User: The target is a pyridoxamine 5'-phosphate oxidase family protein from the TACK group.

Target sequence: MASLPPHVEDVFERSLVALFTTVNSRNEPVTHPMLPLYERGSGRIYFTSSVLFSRKLEHIKRNPKVSVLFSEREFTRCESGDAVLVKGTARVDDSDPSNGWMRFLLLWRRKEPYIDAYLKQRFAFPLFWERAVIEVRPDVVYVWRGGDIDAEPEVYDLRR

Starting minibinder: MKKLSKEEFAEFMENFIEVMKEMYEEEYEDDEEDEDSDLSAAERNAKQLKKRFQIIDEFGDTFVEQFNKDGKNKKEEKRHFKVFLFMLL

Structure prediction before any mutation:
């Protein structure tokens, strides 16, 4: 898989929310704001989702085509202002909901250190403690530099 | 940030779960029959997404009011809590 340029990876790494879209049983889009976790070595974007909010997981298991839109300027540490749309293929790993998500703790702390204040509450509720992992493989990435959506985007086709 | 008791935080989050399941975990609950039938699937999705952001913002306000009532940087703490919610869902 070809690597993405640094300015795109910076958006993935510094964004605190992305708009994650799945396709329901009616083939209609369903979008949730979710915190993205980027793994540079694999080029994968991850999310964790409480097992109590399982509709998006069911959508992915039926239809793995997803999109991830990085557009929320209020919730980013990226200074570029770039908007990025990822069209990708997702899979759900819910084989170990008690522990399988814990490998992302370091990435969470790097992305948002303040989250440690809330992690101390992990034993107080099942919402936090039982989580599926969503892995997104980017297939095609569109970049609007500076967020100028009226301009032609850069296009990175990672299938080729 | 003010240290939260386990009971207080758990009760807050249980109410959050209830509201989120009732309102918009499900696909558009009021199904377009009460709304103008000419809205596209994309337009319905955008409307639902706006509601999801609105309820997250309202819980951010509630959290700060309940657990950081006399604290500094309420806007900053609200933003941090909303980021935590984006991680949880």
């Amino acid at each position: 898989m070809a690597s993405l340029p640094p300015h795109v990876e910076d958006v993935f790494e510094r964004s605190l929310v992305a708009l994650f879209t799945t396709v329901n049983s009616r083939n209609e889009p369903v979008t949730h704001p979710m915190l993205p976790l980027y793994e540079r070595g694999s080029g994968r974007i991850y999310f964790t989702s409480s097992v109590l909010f399982s509709r998006k997981l069911e959508h992915i298991k039926r239809n793995p085509k997803v999109s991830v839109l990085f557009s929320e300027r209020e919730f980013t540490r990226c200074e570029s202002g770039d908007a990025v749309l990822v069209k990708g293929t997702a899979r759900v790993d819910d084989s170990d909901p008690s522990n399988g998500w814990m490998r992302f703790l370091l990435l969470w702390r790097r992305k948002e250190p303040y989250i440690d204040a809330y992690l101390k509450q992990r034993f107080a509720f099942p919402l936090f403690w039982e989580r599926a992992v969503i892995e997104v493989r980017p297939d095609v990435v569109y970049v609007w530099r500076g967020g100028d959506i009226d301009a032609e985007p850069e296009v990175y086709d990672l299938r080729r | 940030m003010k240290k939260l008791s386990k009971e207080e935080f758990a009760e807050f989050m249980e109410n959050f779960i209830e509201v989120m399941k009732e309102m918009y975990e499900e696909e558009y609950e009021d199904d377009e029959e009460d709304e103008d039938s000419d809205l596209s699937a994309a337009e319905r999705n955008a409307k639902q997404l706006k509601k999801r952001f609105q309820i997250i913002d309202e819980f951010g306000d509630t959290f700060v009011e309940q657990f950081n009532k006399d604290g500094k940087n309420k806007k900053e703490e609200k933003r941090h809590f909303k980021v935590f919610l984006f991680m949880l869902l």

All structures, and all judgments of whether binding rises, falls or holds, are computed rather than measured.

What does E14M+Y24E+L88A do to the binder?

Expert: Predicted binding is stronger, and this mutant becomes the working design. Positions 14 and 24, in the first helix, start without steady contacts. Now M14 rests against target P126, while E24 meets target F53 and hydrogen-bonds to the backbone of S54 and R55. In the third helix, A88 keeps leucine's contacts with target F128 and R131 using less bulk. Any of the three could be responsible.

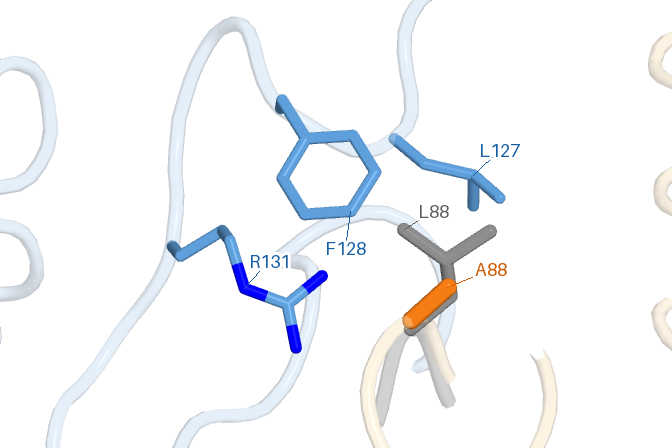
L88A beside target L127, F128 and R131, with the old side chain gray, the new one orange and target residues blue. Here and below, any dashes link polar atoms that lie close in one sampled model; the text counts only contacts that most of the models share.

User: What about M1G+K21L+H80S?

Expert: It scores level with the working design, which stays. G1 gives up a faint touch on target Y114. L21 still lies against target F53 but cannot make lysine's hydrogen bond to the L52 backbone. S80 loses target Y114 yet preserves histidine's hydrogen bond to E112. The lost contacts appear dispensable.

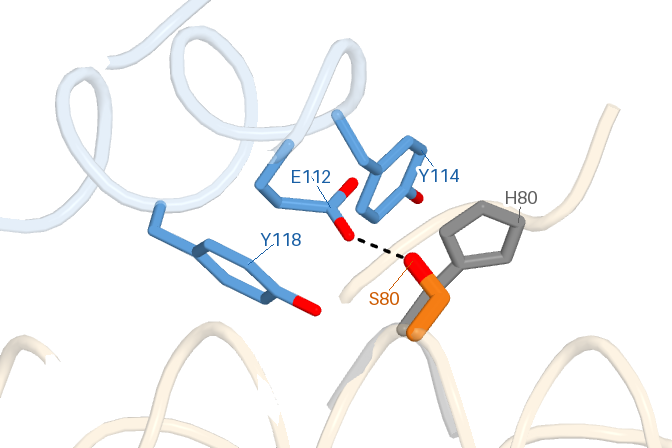
H80S with target E112, Y114 and Y118.

User: And E24P+F81L+L89I?

Expert: Predicted binding hardly changes, so nothing is kept. L81 covers target Y118 as phenylalanine does, and the terminal I89 retains target F53 and the backbone bond to S50. P24 loses all of glutamate's contacts, which suggests those are not essential.

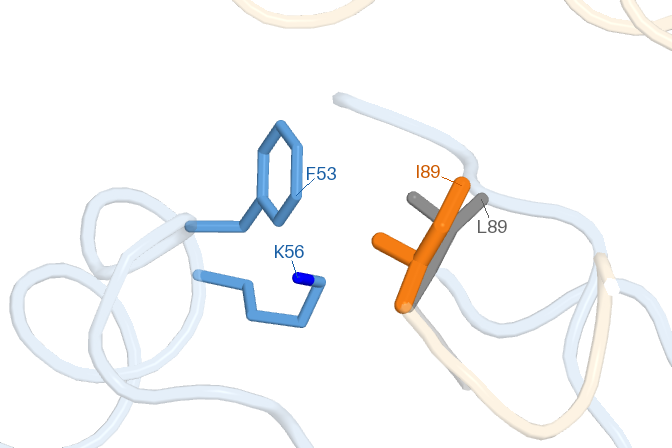
L89I near target F53 and K56.

User: How does E27D+R79F+V83K fare?

Expert: It scores far below the working design. V83 sits against target L16, F75 and E112. Lysine there forms a salt bridge with E112, but loses F75 and brings positive charge near target R77, so it may suit this partly greasy spot poorly. F79 also forfeits arginine's hydrogen bond to the target E74 backbone. Position 27 stays marginal.

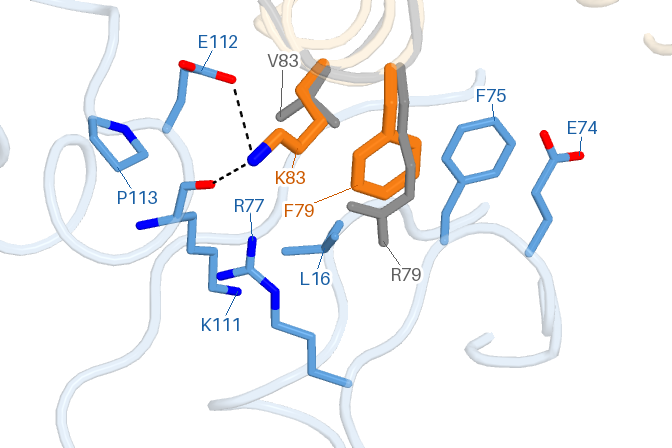
V83K and R79F among target L16, E74, F75, R77 and E112.

User: What happens with K6S+E29Y+F63Y?

Expert: The modelled interaction holds steady, and the working design stands. S6 replaces lysine's packing against target Q121 with hydrogen bonds to it. Y29 loses a glancing contact with target R26, and Y63, in the second helix, only grazes target Y118, where phenylalanine sits more firmly.

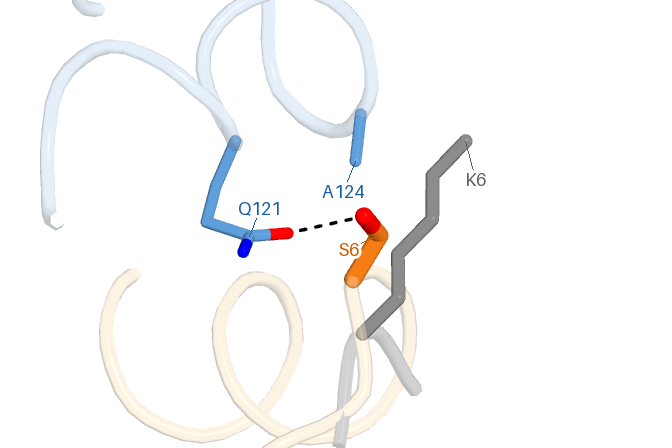
K6S beside target Q121 and A124.

User: What does E29V+N45K+A88E do?

Expert: It is predicted to impair binding severely. No reliable bound arrangement emerges, so only the old contacts offer clues. N45, in the second helix, hydrogen-bonds to target T31, which a long, charged lysine may not manage. E88 would put a charge where alanine meets the ring of target F128. Position 29 has little contact to lose.

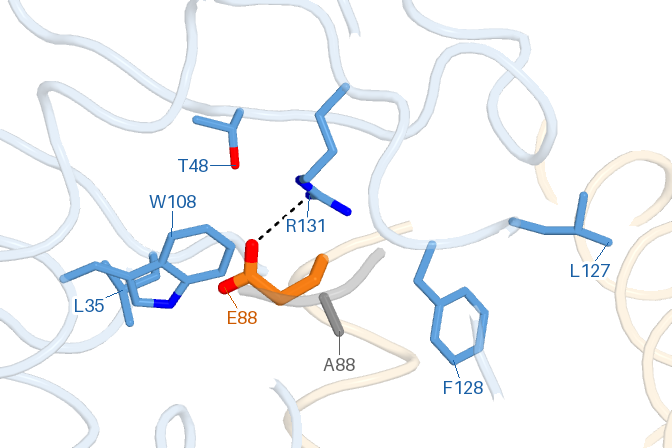
A88E with target L35, W108, L127, F128 and R131.

User: And E29D+F81W+L89A?

Expert: Predicted binding is weaker. A89 loses leucine's contact with target F53 and its backbone bonds to S49 and S50, bonding to K56 instead. The larger W81 shifts from target Y118 to Y114 and A117, while D29 makes no lasting contact. Either rearrangement could be costly.

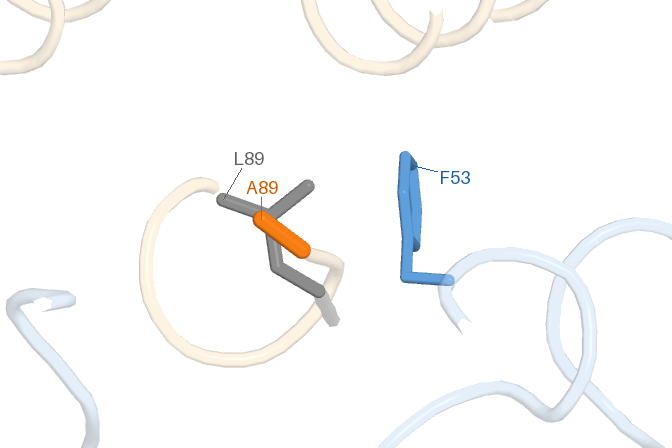
L89A next to target F53.

User: How about K6E+E25M+F86Y?

Expert: This mutant scores about the same and is not adopted. Y86 keeps an aromatic ring against target V17, P33 and F75, although phenylalanine's contacts with M34 and L35 go. E6 moves from target Q121 to a salt bridge with R122, perhaps offsetting the one M25 cannot make with target R55.

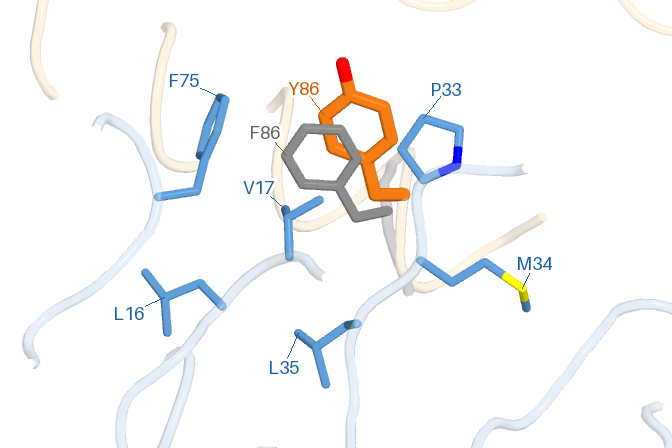
F86Y among target V17, P33, M34, L35 and F75.

User: What comes of R44E+L49A+A88I?

Expert: The modelled interaction gets weaker. Reversing the charge at 44 removes a salt bridge with target E28. A49 still touches target T31 but is too short for L19 and P33, probably leaving a hydrophobic gap. I88 adds target W129 to alanine's contacts, without rescuing the mutant.

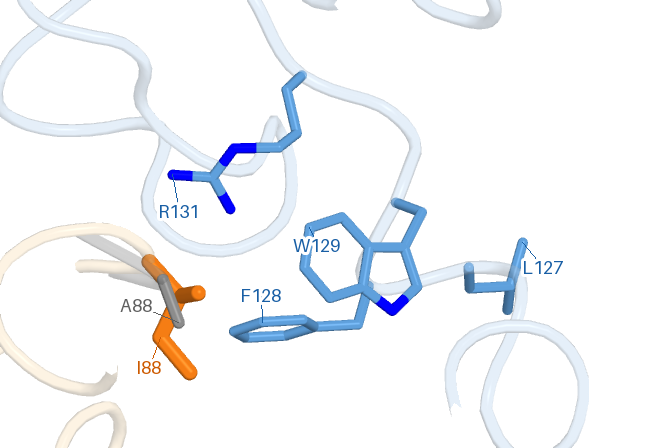
A88I with target L127, F128, W129 and R131.

User: And M20E+E25Q+H80R?

Expert: Predicted binding is essentially unchanged, and the working design remains. E20 lies against target F53 as methionine does. Neutral Q25 loses the salt bridge to target R55, and R80 stays against target E112 and Y114 without histidine's hydrogen bond. Neither polar link seems vital.

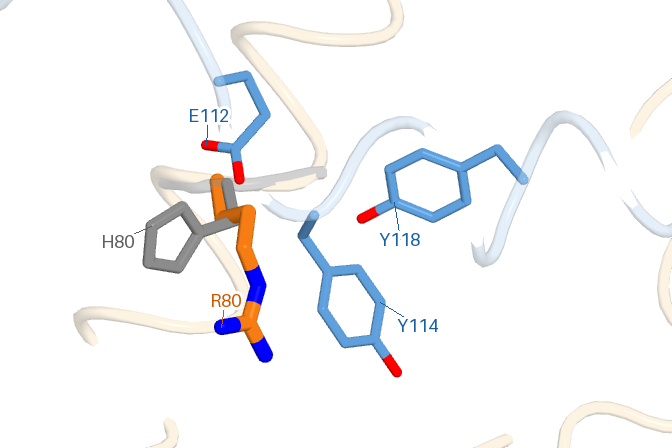
H80R near target E112, Y114 and Y118.

User: What about M23R+Q48N+H80R?

Expert: It scores on a par with the working design and is set aside. Positions 23 and 48 have no steady target contact before or after. That makes this a cleaner look at R80, which again lies against target E112 and Y114 and appears tolerated.

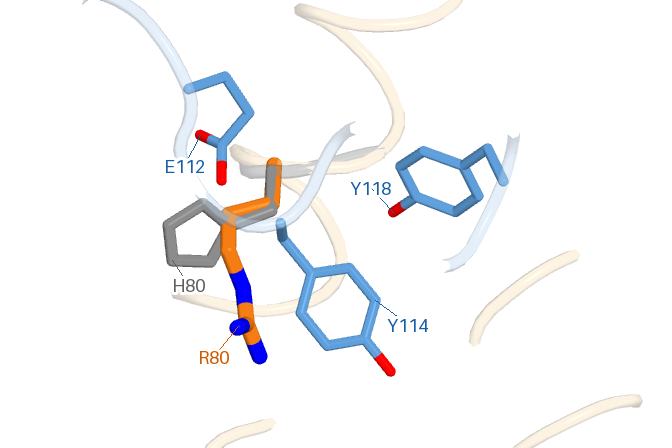
H80R in this mutant, with target E112, Y114 and Y118.

User: How does N45M+F86V+M87V do?

Expert: It is predicted to impair binding. M45 stays near target P29, V30 and T31 but lacks asparagine's hydrogen bonds. V86 loses target L35 and F75, and V87 no longer reaches target F128. Short, branched valines probably underfill this hydrophobic surface, though their cost cannot be separated from that of N45M.

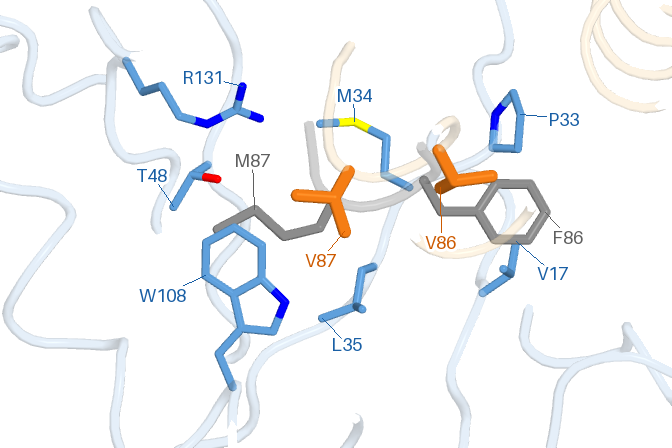
F86V and M87V among target V17, P33, M34, L35 and W108.

User: And N45H+E77Y+F84L?

Expert: This one scores below the working design. H45 keeps a hydrogen bond to target T31 but loses the one to its backbone. L84 holds target I115 and Y118 and gains E112, yet leaves the aromatic W108, F125 and F128, which a ring may fit better. Y77 exchanges a faint contact with target Y118 for Y114.

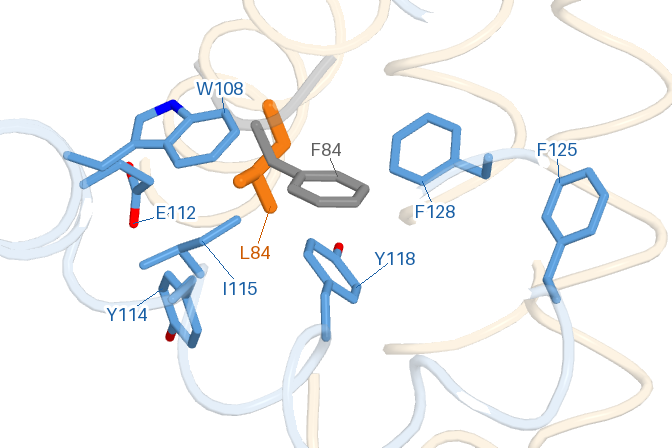
F84L with target W108, I115, Y118, F125 and F128.

User: What does Y28K+D31E+L89Q do?

Expert: It is predicted to improve binding and becomes the working design. D31 has no steady contact, whereas the longer E31 reaches target N24, hydrogen-bonds to S25 and R26, and forms a salt bridge with R55. Q89 trades contact with target F53 for a hydrogen bond to the P33 backbone, keeping the S50 link. K28 lies against target R55 as tyrosine does. The new polar bonds plausibly explain the gain.

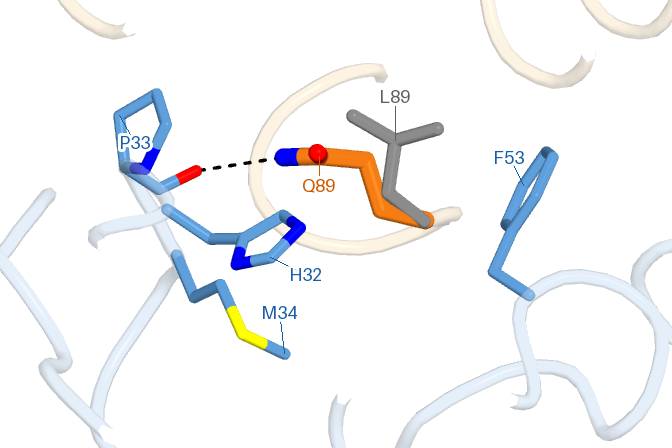
L89Q near target H32, P33, M34 and F53.

User: What about K6E+N45D+F67M?

Expert: Predicted binding is much weaker. The binder shifts: E6 loses target Q121 and A124, D45 loses all of asparagine's contacts, and position 67 newly meets target Y118 and Q121. K6E is tolerated in an earlier mutant, so suspicion falls more on N45D. Aspartate matches asparagine's size but is charged, and its side chain cannot donate a hydrogen bond.

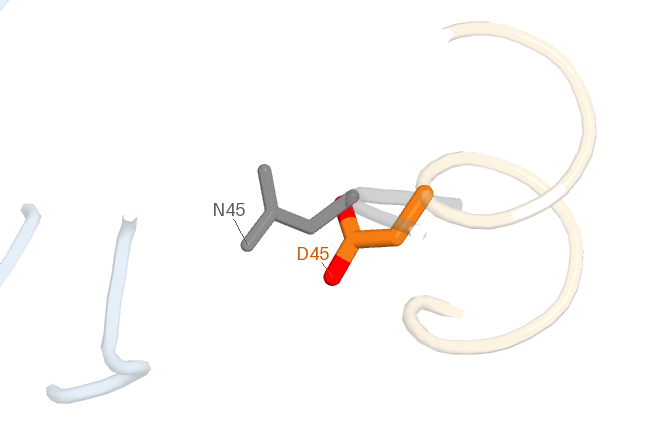
N45D, with the old binder laid onto the new pose and no target residue close enough to draw.

User: And E33Q+A42W+N45L?

Expert: The modelled interaction weakens. Q33 and W42 lose only slight contacts, with target R26 and P29 respectively. L45 touches target P29 and T31, but its nonpolar side chain cannot supply asparagine's hydrogen bonds. That is the likeliest cause, although tryptophan's bulk may contribute.

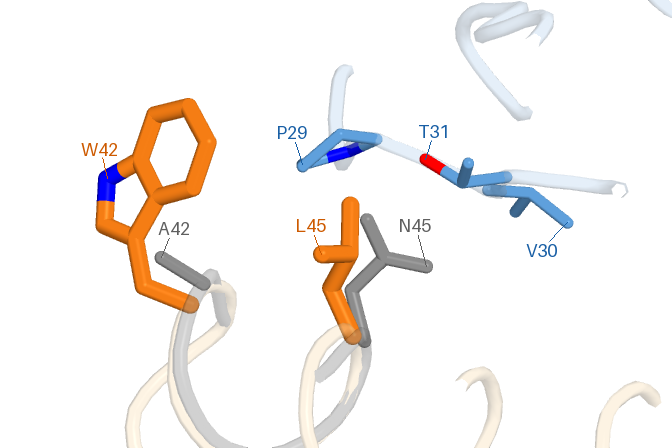
N45L and A42W beside target P29, V30 and T31.

User: How does E31D+A88L+Q89L fare?

Expert: Restoring these starting residues gives weaker predicted binding. The shorter D31 loses glutamate's whole network around target S25 and R55. L89 touches target P33 without bonding to it and loses the S50 link. L88 adds target W129, as isoleucine does, again in a poorer mutant.

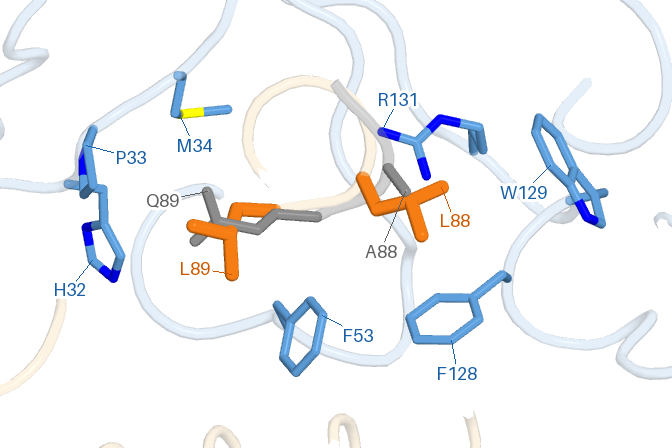
Q89L and A88L with target P33, F53, F128, W129 and R131.

User: What happens with M13W+R79I+F86L?

Expert: It scores far below the working design. L86 keeps target V17 and P33 but loses M34, L35 and F75. Since the tolerated tyrosine also loses M34 and L35, the ring's contact with F75 may matter most. I79 drops the hydrogen bond to target E74, and W13 extends from target F125 to F128. Any of them could contribute.

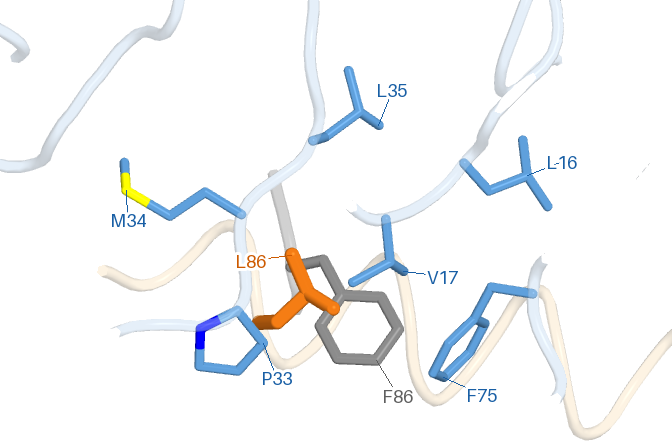
F86L among target V17, P33, M34, L35 and F75.

User: Which design is best overall?

Expert: The one carrying E14M+Y24E+Y28K+D31E+L88A+L89Q, which has stronger predicted binding than the start and a confidently modelled interface.

Its sequence is: MKKLSKEEFAEFMMNFIEVMKEMEEEEKEDEEEDEDSDLSAAERNAKQLKKRFQIIDEFGDTFVEQFNKDGKNKKEEKRHFKVFLFMAQ

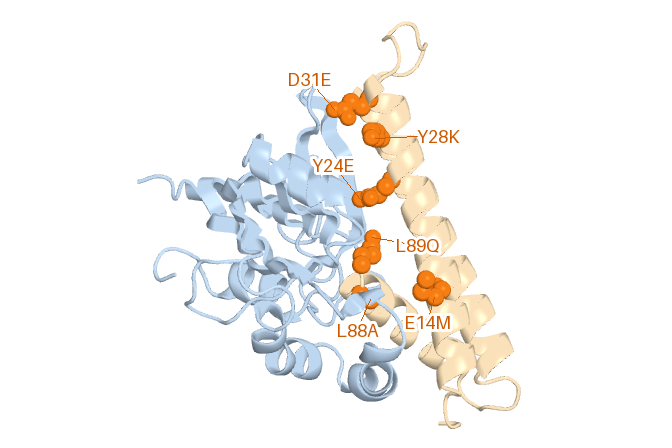
The final complex, with the target pale blue, the binder pale orange and side chains that differ from the start as orange spheres.

User: What does this target want from a binder?

Expert: The predictions favor a hydrophobic third helix, though replacements come in groups and every single-position preference is an inference. That means an aromatic ring at 86 against target V17, P33 and F75, with V83, F84 and M87 covering the surface around target L16, I115 and F128. Small alanine suits 88.

Around that core, they favor N45 bonding to target T31, since every mutant replacing it scores lower. R44 pairs with target E28, L49 covers target L19 and P33, and R79 bonds to target E74. E31 has the length to reach target S25 and R55, while Q89 offers a hydrogen bond to the target P33 backbone. Positions 20, 21, 24, 25 and 80 appear forgiving.

The predictions argue against charge at 45, 83 or 88, bulk at 88, nonpolar residues at 79, aliphatic residues at 86, and shortening 31, 49, 84 or 87.